The target is an HTH hxlR-type domain-containing protein from Acidobacteriota. Its binding site combines a largely nonpolar helical surface, running from about A93 to V115, with nearby loop residues toward the N-terminus. A 93-residue minibinder covers this site with its third and fourth helices.

Target sequence: MTQAVNWNGQRVRALRPLDAADSALLEAVGRGEFVINGLRNRDLQRLLFETQPGSPQEAKRRSAQMSRQLRMLRAHGLLQKVPRTHRYHVTAAGRKAITAILTARQASVAQLTKVAA

Starting binder: DDEDFEEFKKELRKILTEFAKGGVGAEKLKKKFKKLLRKVVKYESFVREILLDLFEFWLEKFKKVKNKKAAAKVALKIMVDLYKTFKEIFKEQ

The two are predicted to dock like this:
Amino acid sequence: MTQAVNWNGQRVRALRPLDAADSALLEAVGRGEFVINGLRNRDLQRLLFETQPGSPQEAKRRSAQMSRQLRMLRAHGLLQKVPRTHRYHVTAAGRKAITAILTARQASVAQLTKVAA
Amino acid sequence: DDEDFEEFKKELRKILTEFAKGGVGAEKLKKKFKKLLRKVVKYESFVREILLDLFEFWLEKFKKVKNKKAAAKVALKIMVDLYKTFKEIFKEQ
């Protein structure tokens, strides 16, 4: 995304839905296992990092990174925080948007493979 | 409303056709697409950002594609479908 947004008086970075890292974030957030109970920061860490953190400093760094990602998704209206909890729910608009983005990405890759062949 | 959708389709087709023929640089085409998005997607900047990202993705992939004309037609369909979906999601009001 080409522009950051302001949210709660703070500048929030733009989402880049087809960048590899942001695409992985959207795939993780959109998993069916989170539909009923939502998701937490640690759920994203489990899905997005293949290894355990090698130090307490790395664990804190990962937690802060995921908090920034969750805040970015909230700023774009894709998530909402459940008050007085550590859980987030994907909004109705967010679920449709994430599905559309991931479908377009998959269709683009599949069709480029056919045309390149 | 319907005017914006038709303008999006028409102008995007021109932009992708120009790219498929060659002779126009990717940065000029990206600038044209940014202008189009500001005109036909006024209701949500998030939608403009997503459509631009997908356009840039296709520009990069076109470098590796032998049949650029066929790729342009596929890109057009995918982007038009996405535009329509986002219009339903974000401009429903």
């Amino acid at each position: 995304m080409t522009q950051a947004v302001n949210w709660n008086g703070q500048r929030v970075r733009a989402l880049r839905p087809l960048d590899a890292a942001d695409s992985a974030l959207l795939e993780a957030v959109g998993r069916g296992e989170f539909v009923i109970n939502g998701l937490r920061n640690r759920d994203l860490q489990r899905l997005l990092f293949e290894t355990q953190p090698g130090s307490p400093q790395e664990a804190k760094r990962r937690s802060a990174q995921m908090s920034r990602q969750l805040r970015m998704l909230r700023a774009h209206g894709l998530l909402q925080k459940v008050p007085r909890t550590h859980r987030y729910h994907v909004t109705a608009a967010g679920r449709k948007a994430i599905t559309a983005i991931l479908t377009a990405r998959q269709a683009s890759v599949a069709q480029l493979t056919k045309v390149a062949a | 409303d319907d005017e914006d959708f038709e303008e999006f389709k028409k102008e995007l087709r021109k932009i992708l056709t120009e790219f498929a023929k060659g002779g126009v640089g990717a940065e000029k085409l990206k600038k044209k697409f940014k202008k189009l998005l500001r005109k036909v997607v006024k209701y949500e900047s998030f939608v403009r950002e997503i459509l631009l990202d997908l356009f840039e993705f296709w520009l990069e992939k076109f470098k590796k594609v032998k049949n650029k004309k066929a790729a342009a037609k596929v890109a057009l369909k995918i982007m038009v479908d996405l535009y329509k979906t986002f219009k339903e999601i974000f401009k429903e009001q």

All structures and binding effects described here are computed, not measured. Each candidate is compared with the baseline, the best design so far, and its mutations, always in the binder, are kept only if it improves on that baseline.

The first candidate is F46L+A71M+I89N. Binder F46 rests against target M1, H76 and L78, A71 grazes target V115, and I89 lies on target A93 and K96. By the model, this candidate is less likely to bind. It has no reliable pose, and the three mutations cannot be judged separately.

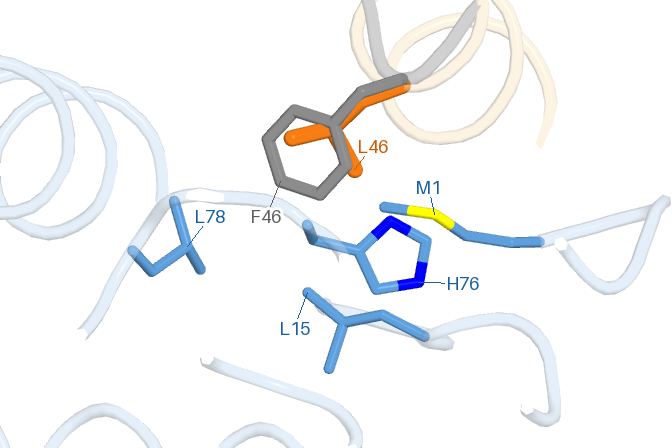
F46L, overlaid on the baseline pose near target M1, L15, H76 and L78, with the old side chain in gray, the new one in orange and target residues in blue. Only one of the repeated predictions is pictured each time, with dashes for its possible hydrogen bonds; the discussion ignores those that don't recur across predictions.

I89T changes just one of those positions, the isoleucine against target A93 and K96. The predicted stability of the complex is about the same. Threonine makes no lasting target contact, which suggests that the packing here is dispensable.

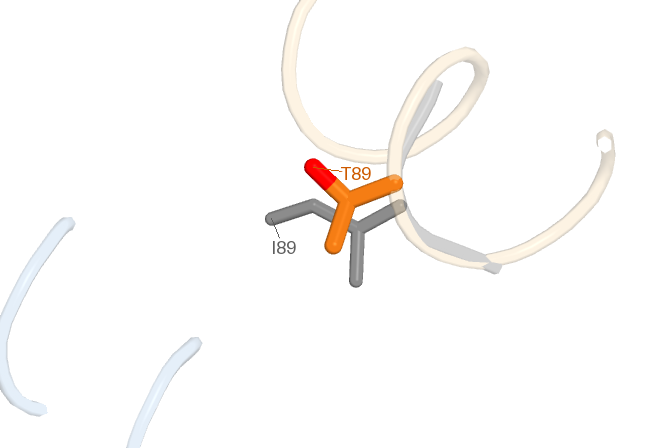
I89T, with the old binder overlaid on the new pose and no target residue near enough to show.

F86T replaces a helix 4 ring that sits on target A97 and I101. It is predicted to destabilize the complex, and no dependable pose emerges. A small, polar threonine probably cannot cover this nonpolar patch.

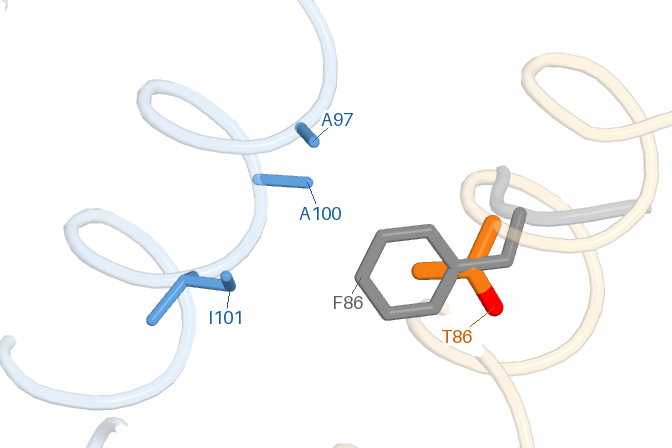
F86T beside target A97, A100 and I101.

I50V+K61L+F86Q alters that ring again, along with I50, which touches target M1, P17 and I101, and K61, which touches target L112. The model finds this candidate far less likely to bind and cannot place it with confidence. A polar residue at 86 is again a suspect, though it is not isolated here.

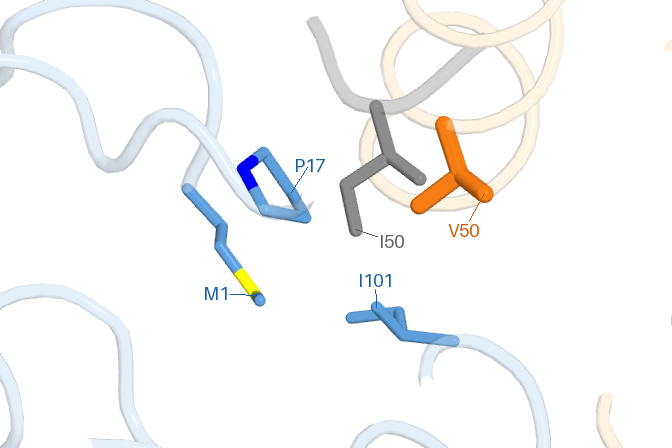
I50V beside target M1, P17 and I101.

I78V trims a binder side chain lying on target A104 and A107. Predicted binding is essentially unchanged. Valine keeps target A107 and trades A104 for Q111, so a slightly smaller nonpolar residue seems to serve.

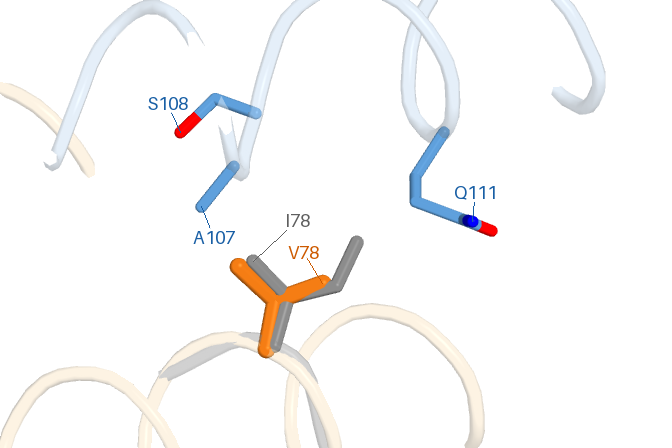
I78V, with the old binder overlaid on the new pose, near target A107, S108 and Q111.

K61E reverses the charge of the lysine against target L112. By the model, the binder is about as likely to bind as before. The pose shifts, but glutamate still touches target L112, perhaps because that contact uses the side chain's carbon stem rather than its charge.

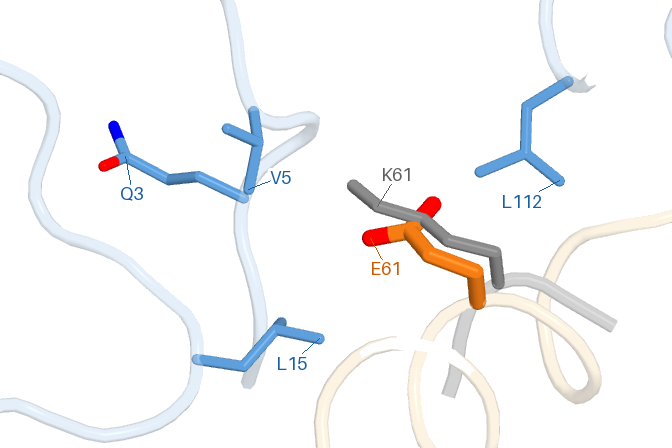
K61E with target Q3, V5, L15 and L112.

In I50V+L52Y+V74M, binder I50 starts on target M1, P17 and I101, V74 starts on target Q111, and L52 has no steady partner. The combination is predicted to leave stability about where it was. V50 only brushes target I101 and A104, and Y52 makes no lasting contact, while M74 adds target V115 and binder E49 gains a hydrogen bond to target T2. Losses and gains may cancel.

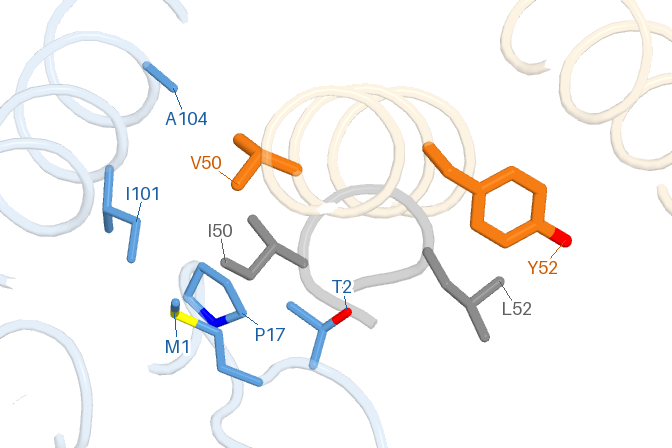
I50V and L52Y near target M1, T2, P17, I101 and A104.

E44S changes a binder loop residue that makes no consistent contact with the target. It is predicted to stabilize the complex greatly, and it enters the baseline. Serine makes no steady contact either, so the contacts do not explain the gain. An effect on the loop leading into helix 3 is one possibility.

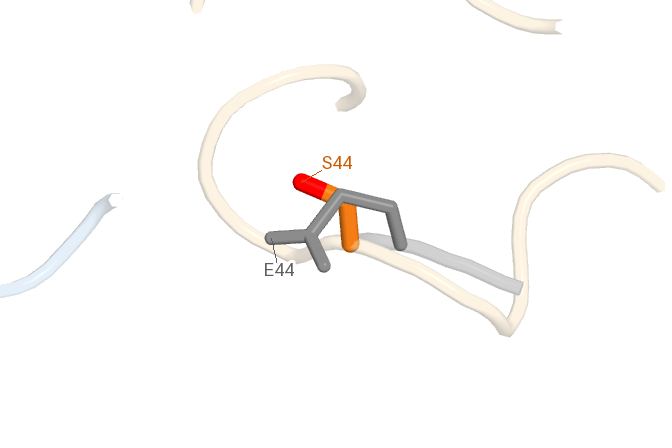
E44S, with no target residue within drawing distance.

V65L enlarges a binder loop residue that rests on target V115. The result is less likely to bind, by the model. Leucine touches target A116 instead, so the longer side chain may fit its original spot poorly.

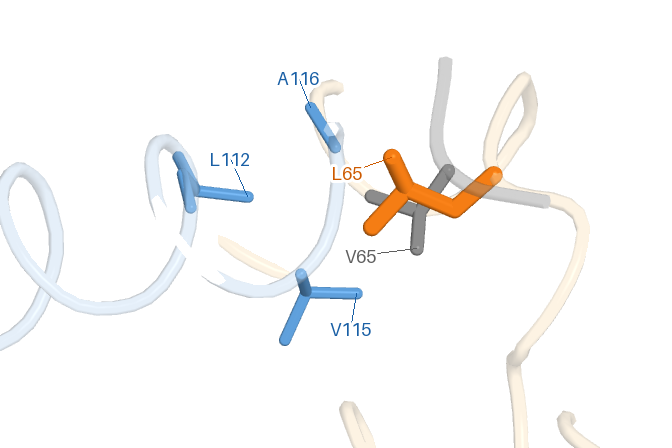
V65L beside target L112, V115 and A116.

L54P replaces a helix 3 leucine in contact with target L18. The predicted effect is a large destabilization, with no trustworthy pose. Proline lacks the backbone NH that a helix needs for hydrogen bonding, and it probably distorts this binding helix.

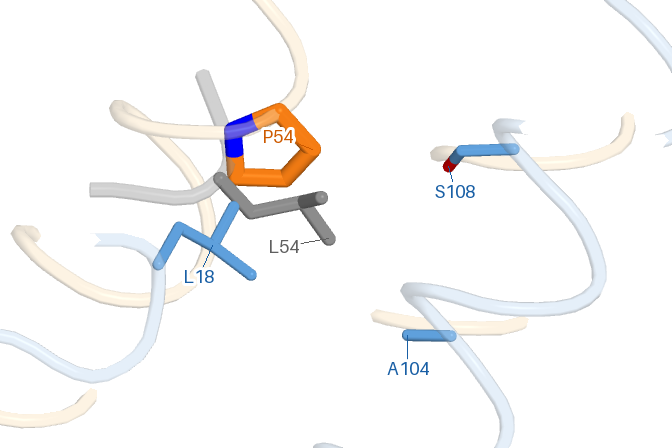
L54P near target L18, A104 and S108.

V65N+I78L+F86D changes three contacts: binder V65 with target V115, I78 with target A104, A107 and S108, and F86 with target A97 and I101. The model rates it much less likely to bind and settles on no firm pose. Burying aspartate against a nonpolar patch should be costly, although the other two mutations may contribute.

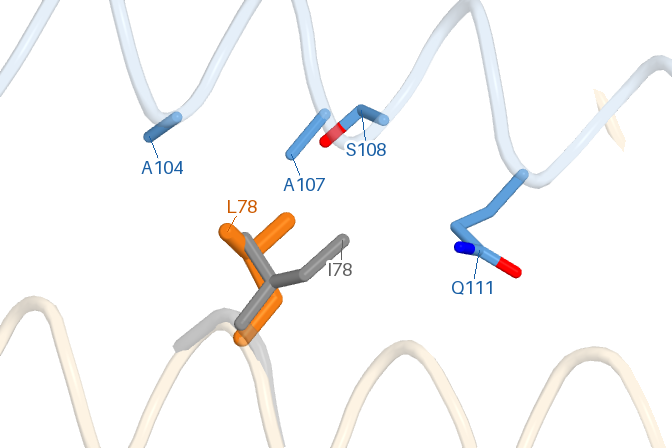
I78L, overlaid on the baseline pose near target A104, A107, S108 and Q111.

Next comes D53Q+N67Y+F86L. Binder D53 lies along target R16, P17 and L18 and hydrogen-bonds to the L18 backbone, N67 skims target V115, and F86 covers target A97 and I101. Predicted stability hardly moves. Q53 bonds to the target L15 backbone instead, Y67 remains marginal, and L86 retains target A97. Of the replacements at 86, only nonpolar leucine appears without a predicted loss, which suggests that nonpolar character matters more than the ring.

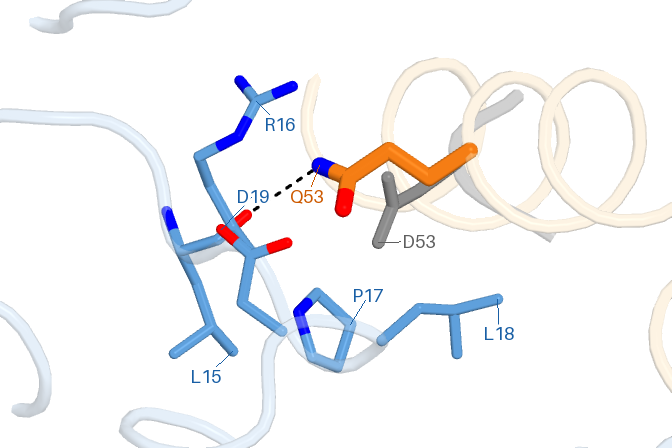
D53Q along target L15, R16, P17, L18 and D19.

E49D+L52Y+L54F falls entirely in helix 3, where E49 just reaches target H76, L52 has no regular contact and L54 touches target L18. This candidate is more likely to bind, by the model, and all three mutations join the baseline. D49 meets target A14, Y52 still lacks a partner, and F54 spans target L18, A104 and R105. A ring bridging the target's loop and helix is a plausible cause, but no candidate tests it alone.

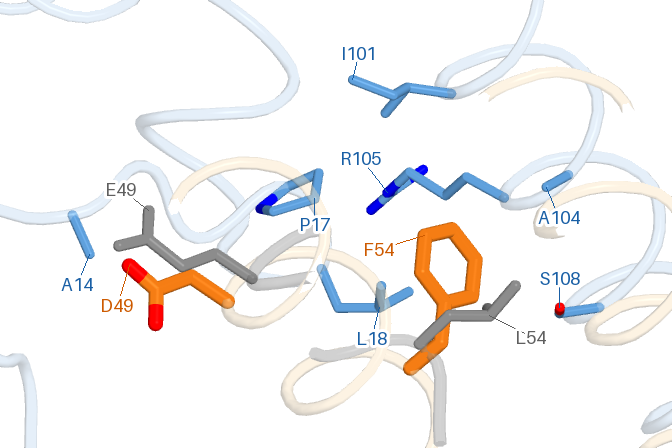
L54F and E49D among target A14, P17, L18, I101, A104, R105 and S108.

D53Q now returns by itself. In this baseline, binder D53 touches target R16 through L18, with a salt bridge to R16 and a hydrogen bond to the L18 backbone. The mutation is predicted to stabilize the complex and is carried forward. Glutamine touches target T2 and bonds to the target L15 backbone, while binder D49 and Y52 gain hydrogen bonds to the backbones of target Q3 and M1, respectively. Unlike aspartate, its amide can donate a hydrogen bond, and the resulting network apparently outweighs the lost salt bridge. The earlier neutral result may reflect the different residues accompanying it.

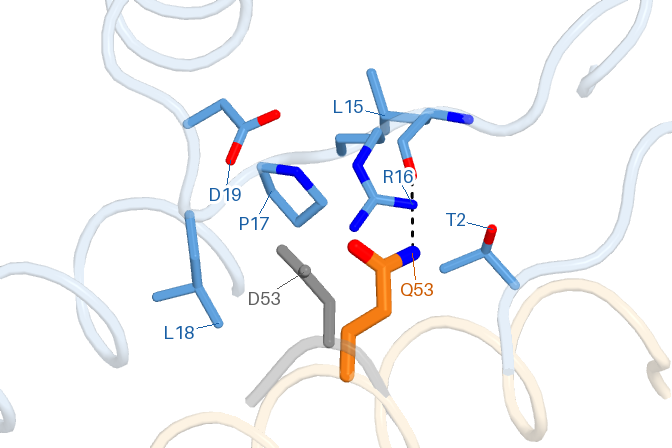
D53Q with target T2 and L15 through D19.

Q53R+I78V+L82I replaces that glutamine, with its links to target T2 and L15, as well as I78, on target A104, A107 and S108, and L82, on target A100 and A104. Binding becomes far less likely, by the model. R53 bonds to the target T2 backbone instead of L15, V78 touches only target Q111, and I82 keeps only target A104. Binder F46 also leaves target L15, H76 and L78. Since I78V alone was neutral on an earlier baseline, the other two mutations or their combination are likelier causes.

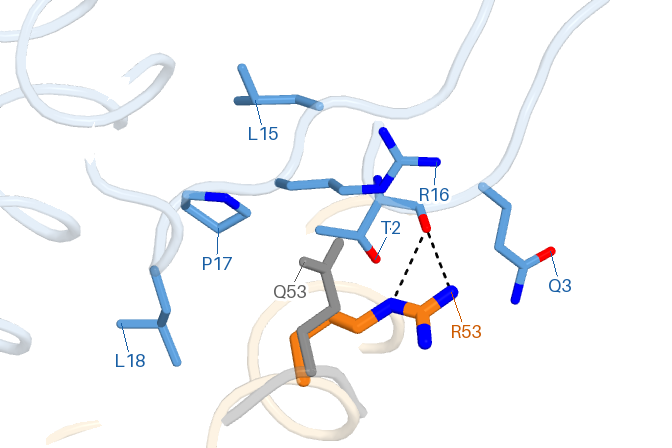
Q53R near target T2, Q3 and L15 through L18.

Q53V changes only the glutamine that meets target T2 and the L15 backbone. It is predicted to destabilize the complex severely. Valine lies on target P17 and L18, but its side chain cannot hydrogen-bond, and the bonds from binder D49 and Y52 disappear too. This supports the idea that glutamine organizes the polar contacts here.

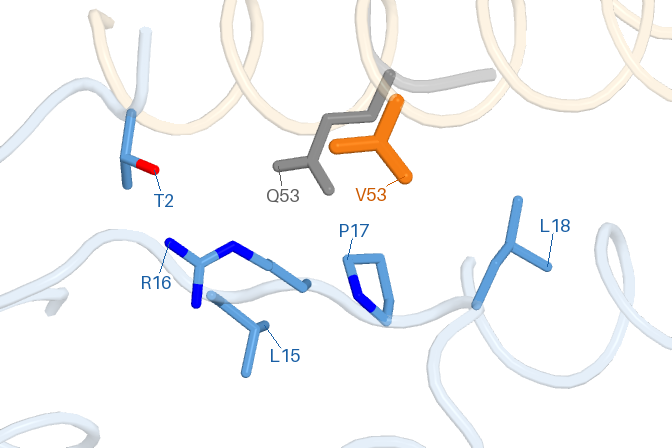
Q53V near target T2 and L15 through L18.

F57Y adds a hydroxyl to a binder ring against target L18, S108 and L112. The model sees little difference in the likelihood of binding. All three contacts persist, so the ring presumably does the work.

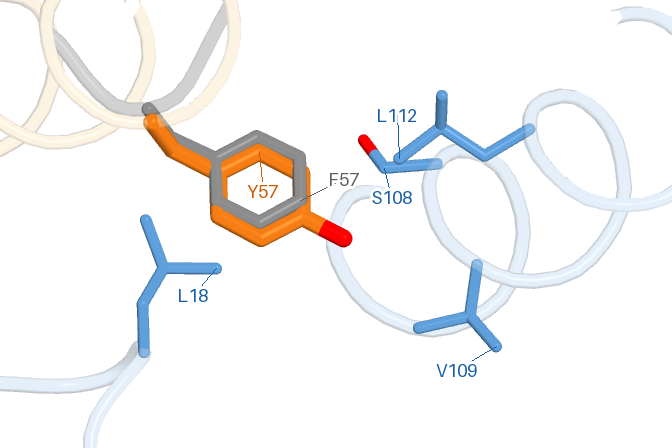
F57Y among target L18, S108, V109 and L112.

D49F replaces the aspartate that touches target T2 and Q3 and bonds to the Q3 backbone. A less stable complex is predicted. Phenylalanine spreads over target M1, T2, Q3 and A14, but that hydrogen bond goes, as does the one from binder Y52 to target M1. Broader packing seems a poor substitute for polar pairing here.

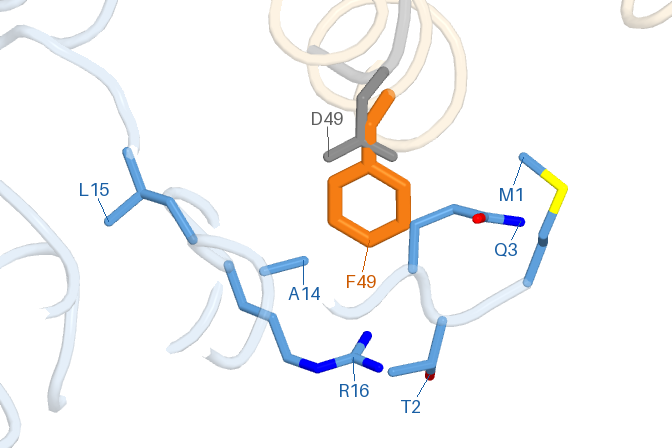
D49F beside target M1, T2, Q3, A14, L15 and R16.

A75S changes a helix 4 alanine with no stable target contact. Its predicted effect is negligible. Serine also stays clear of the target, and binder Y52 loses its bond to target M1, suggesting that this bond alone matters little.

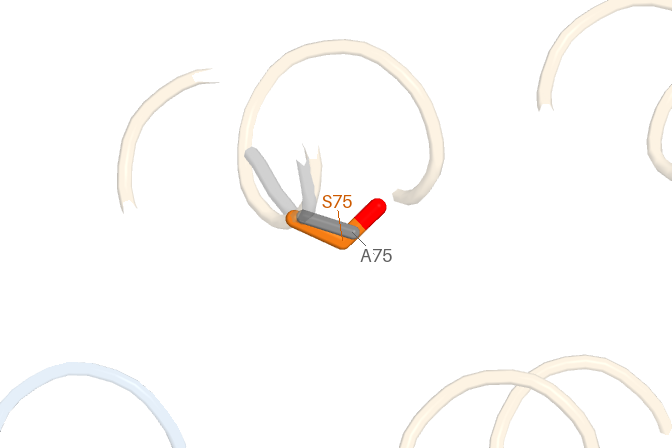
A75S, with no target residue close enough to appear.

The best design overall is therefore E44S+E49D+L52Y+D53Q+L54F. By the model, it is far more likely to bind than the starting binder, and its interface is predicted with confidence.

Final binder: DDEDFEEFKKELRKILTEFAKGGVGAEKLKKKFKKLLRKVVKYSSFVRDILYQFFEFWLEKFKKVKNKKAAAKVALKIMVDLYKTFKEIFKEQ

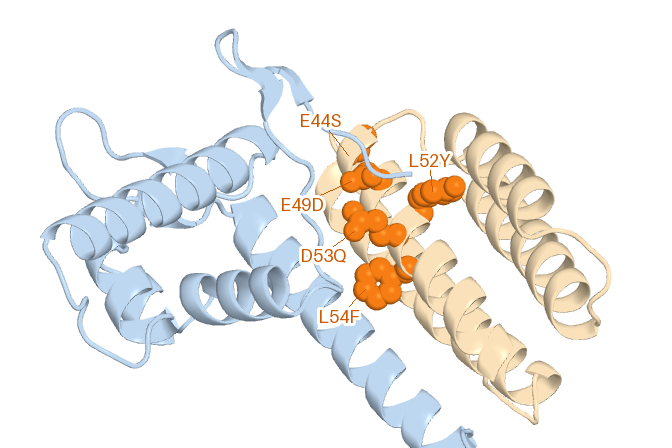
The whole final complex, with the target in pale blue, the binder in pale orange and the mutated side chains as orange spheres.

For this target, the predictions favor a nonpolar binder face with a polar edge. Binder F54 and F57 cover target L18 and the neighboring helix, while F46, I50, W58, I78, L82 and F86 extend the packing. Position 86 appears to need a sizable nonpolar side chain, and 57 accepts either phenylalanine or tyrosine. At the edge, glutamine at 53 and aspartate at 49 are favored, hydrogen-bonding to the backbones of target L15 and Q3. Serine is strongly preferred to glutamate at binder position 44, for reasons the contacts leave open, while 61, 75 and 89 tolerate some change. The predictions argue against proline in helix 3, polar or charged residues at 86, leucine at 65, and nonpolar replacements at 49 or 53.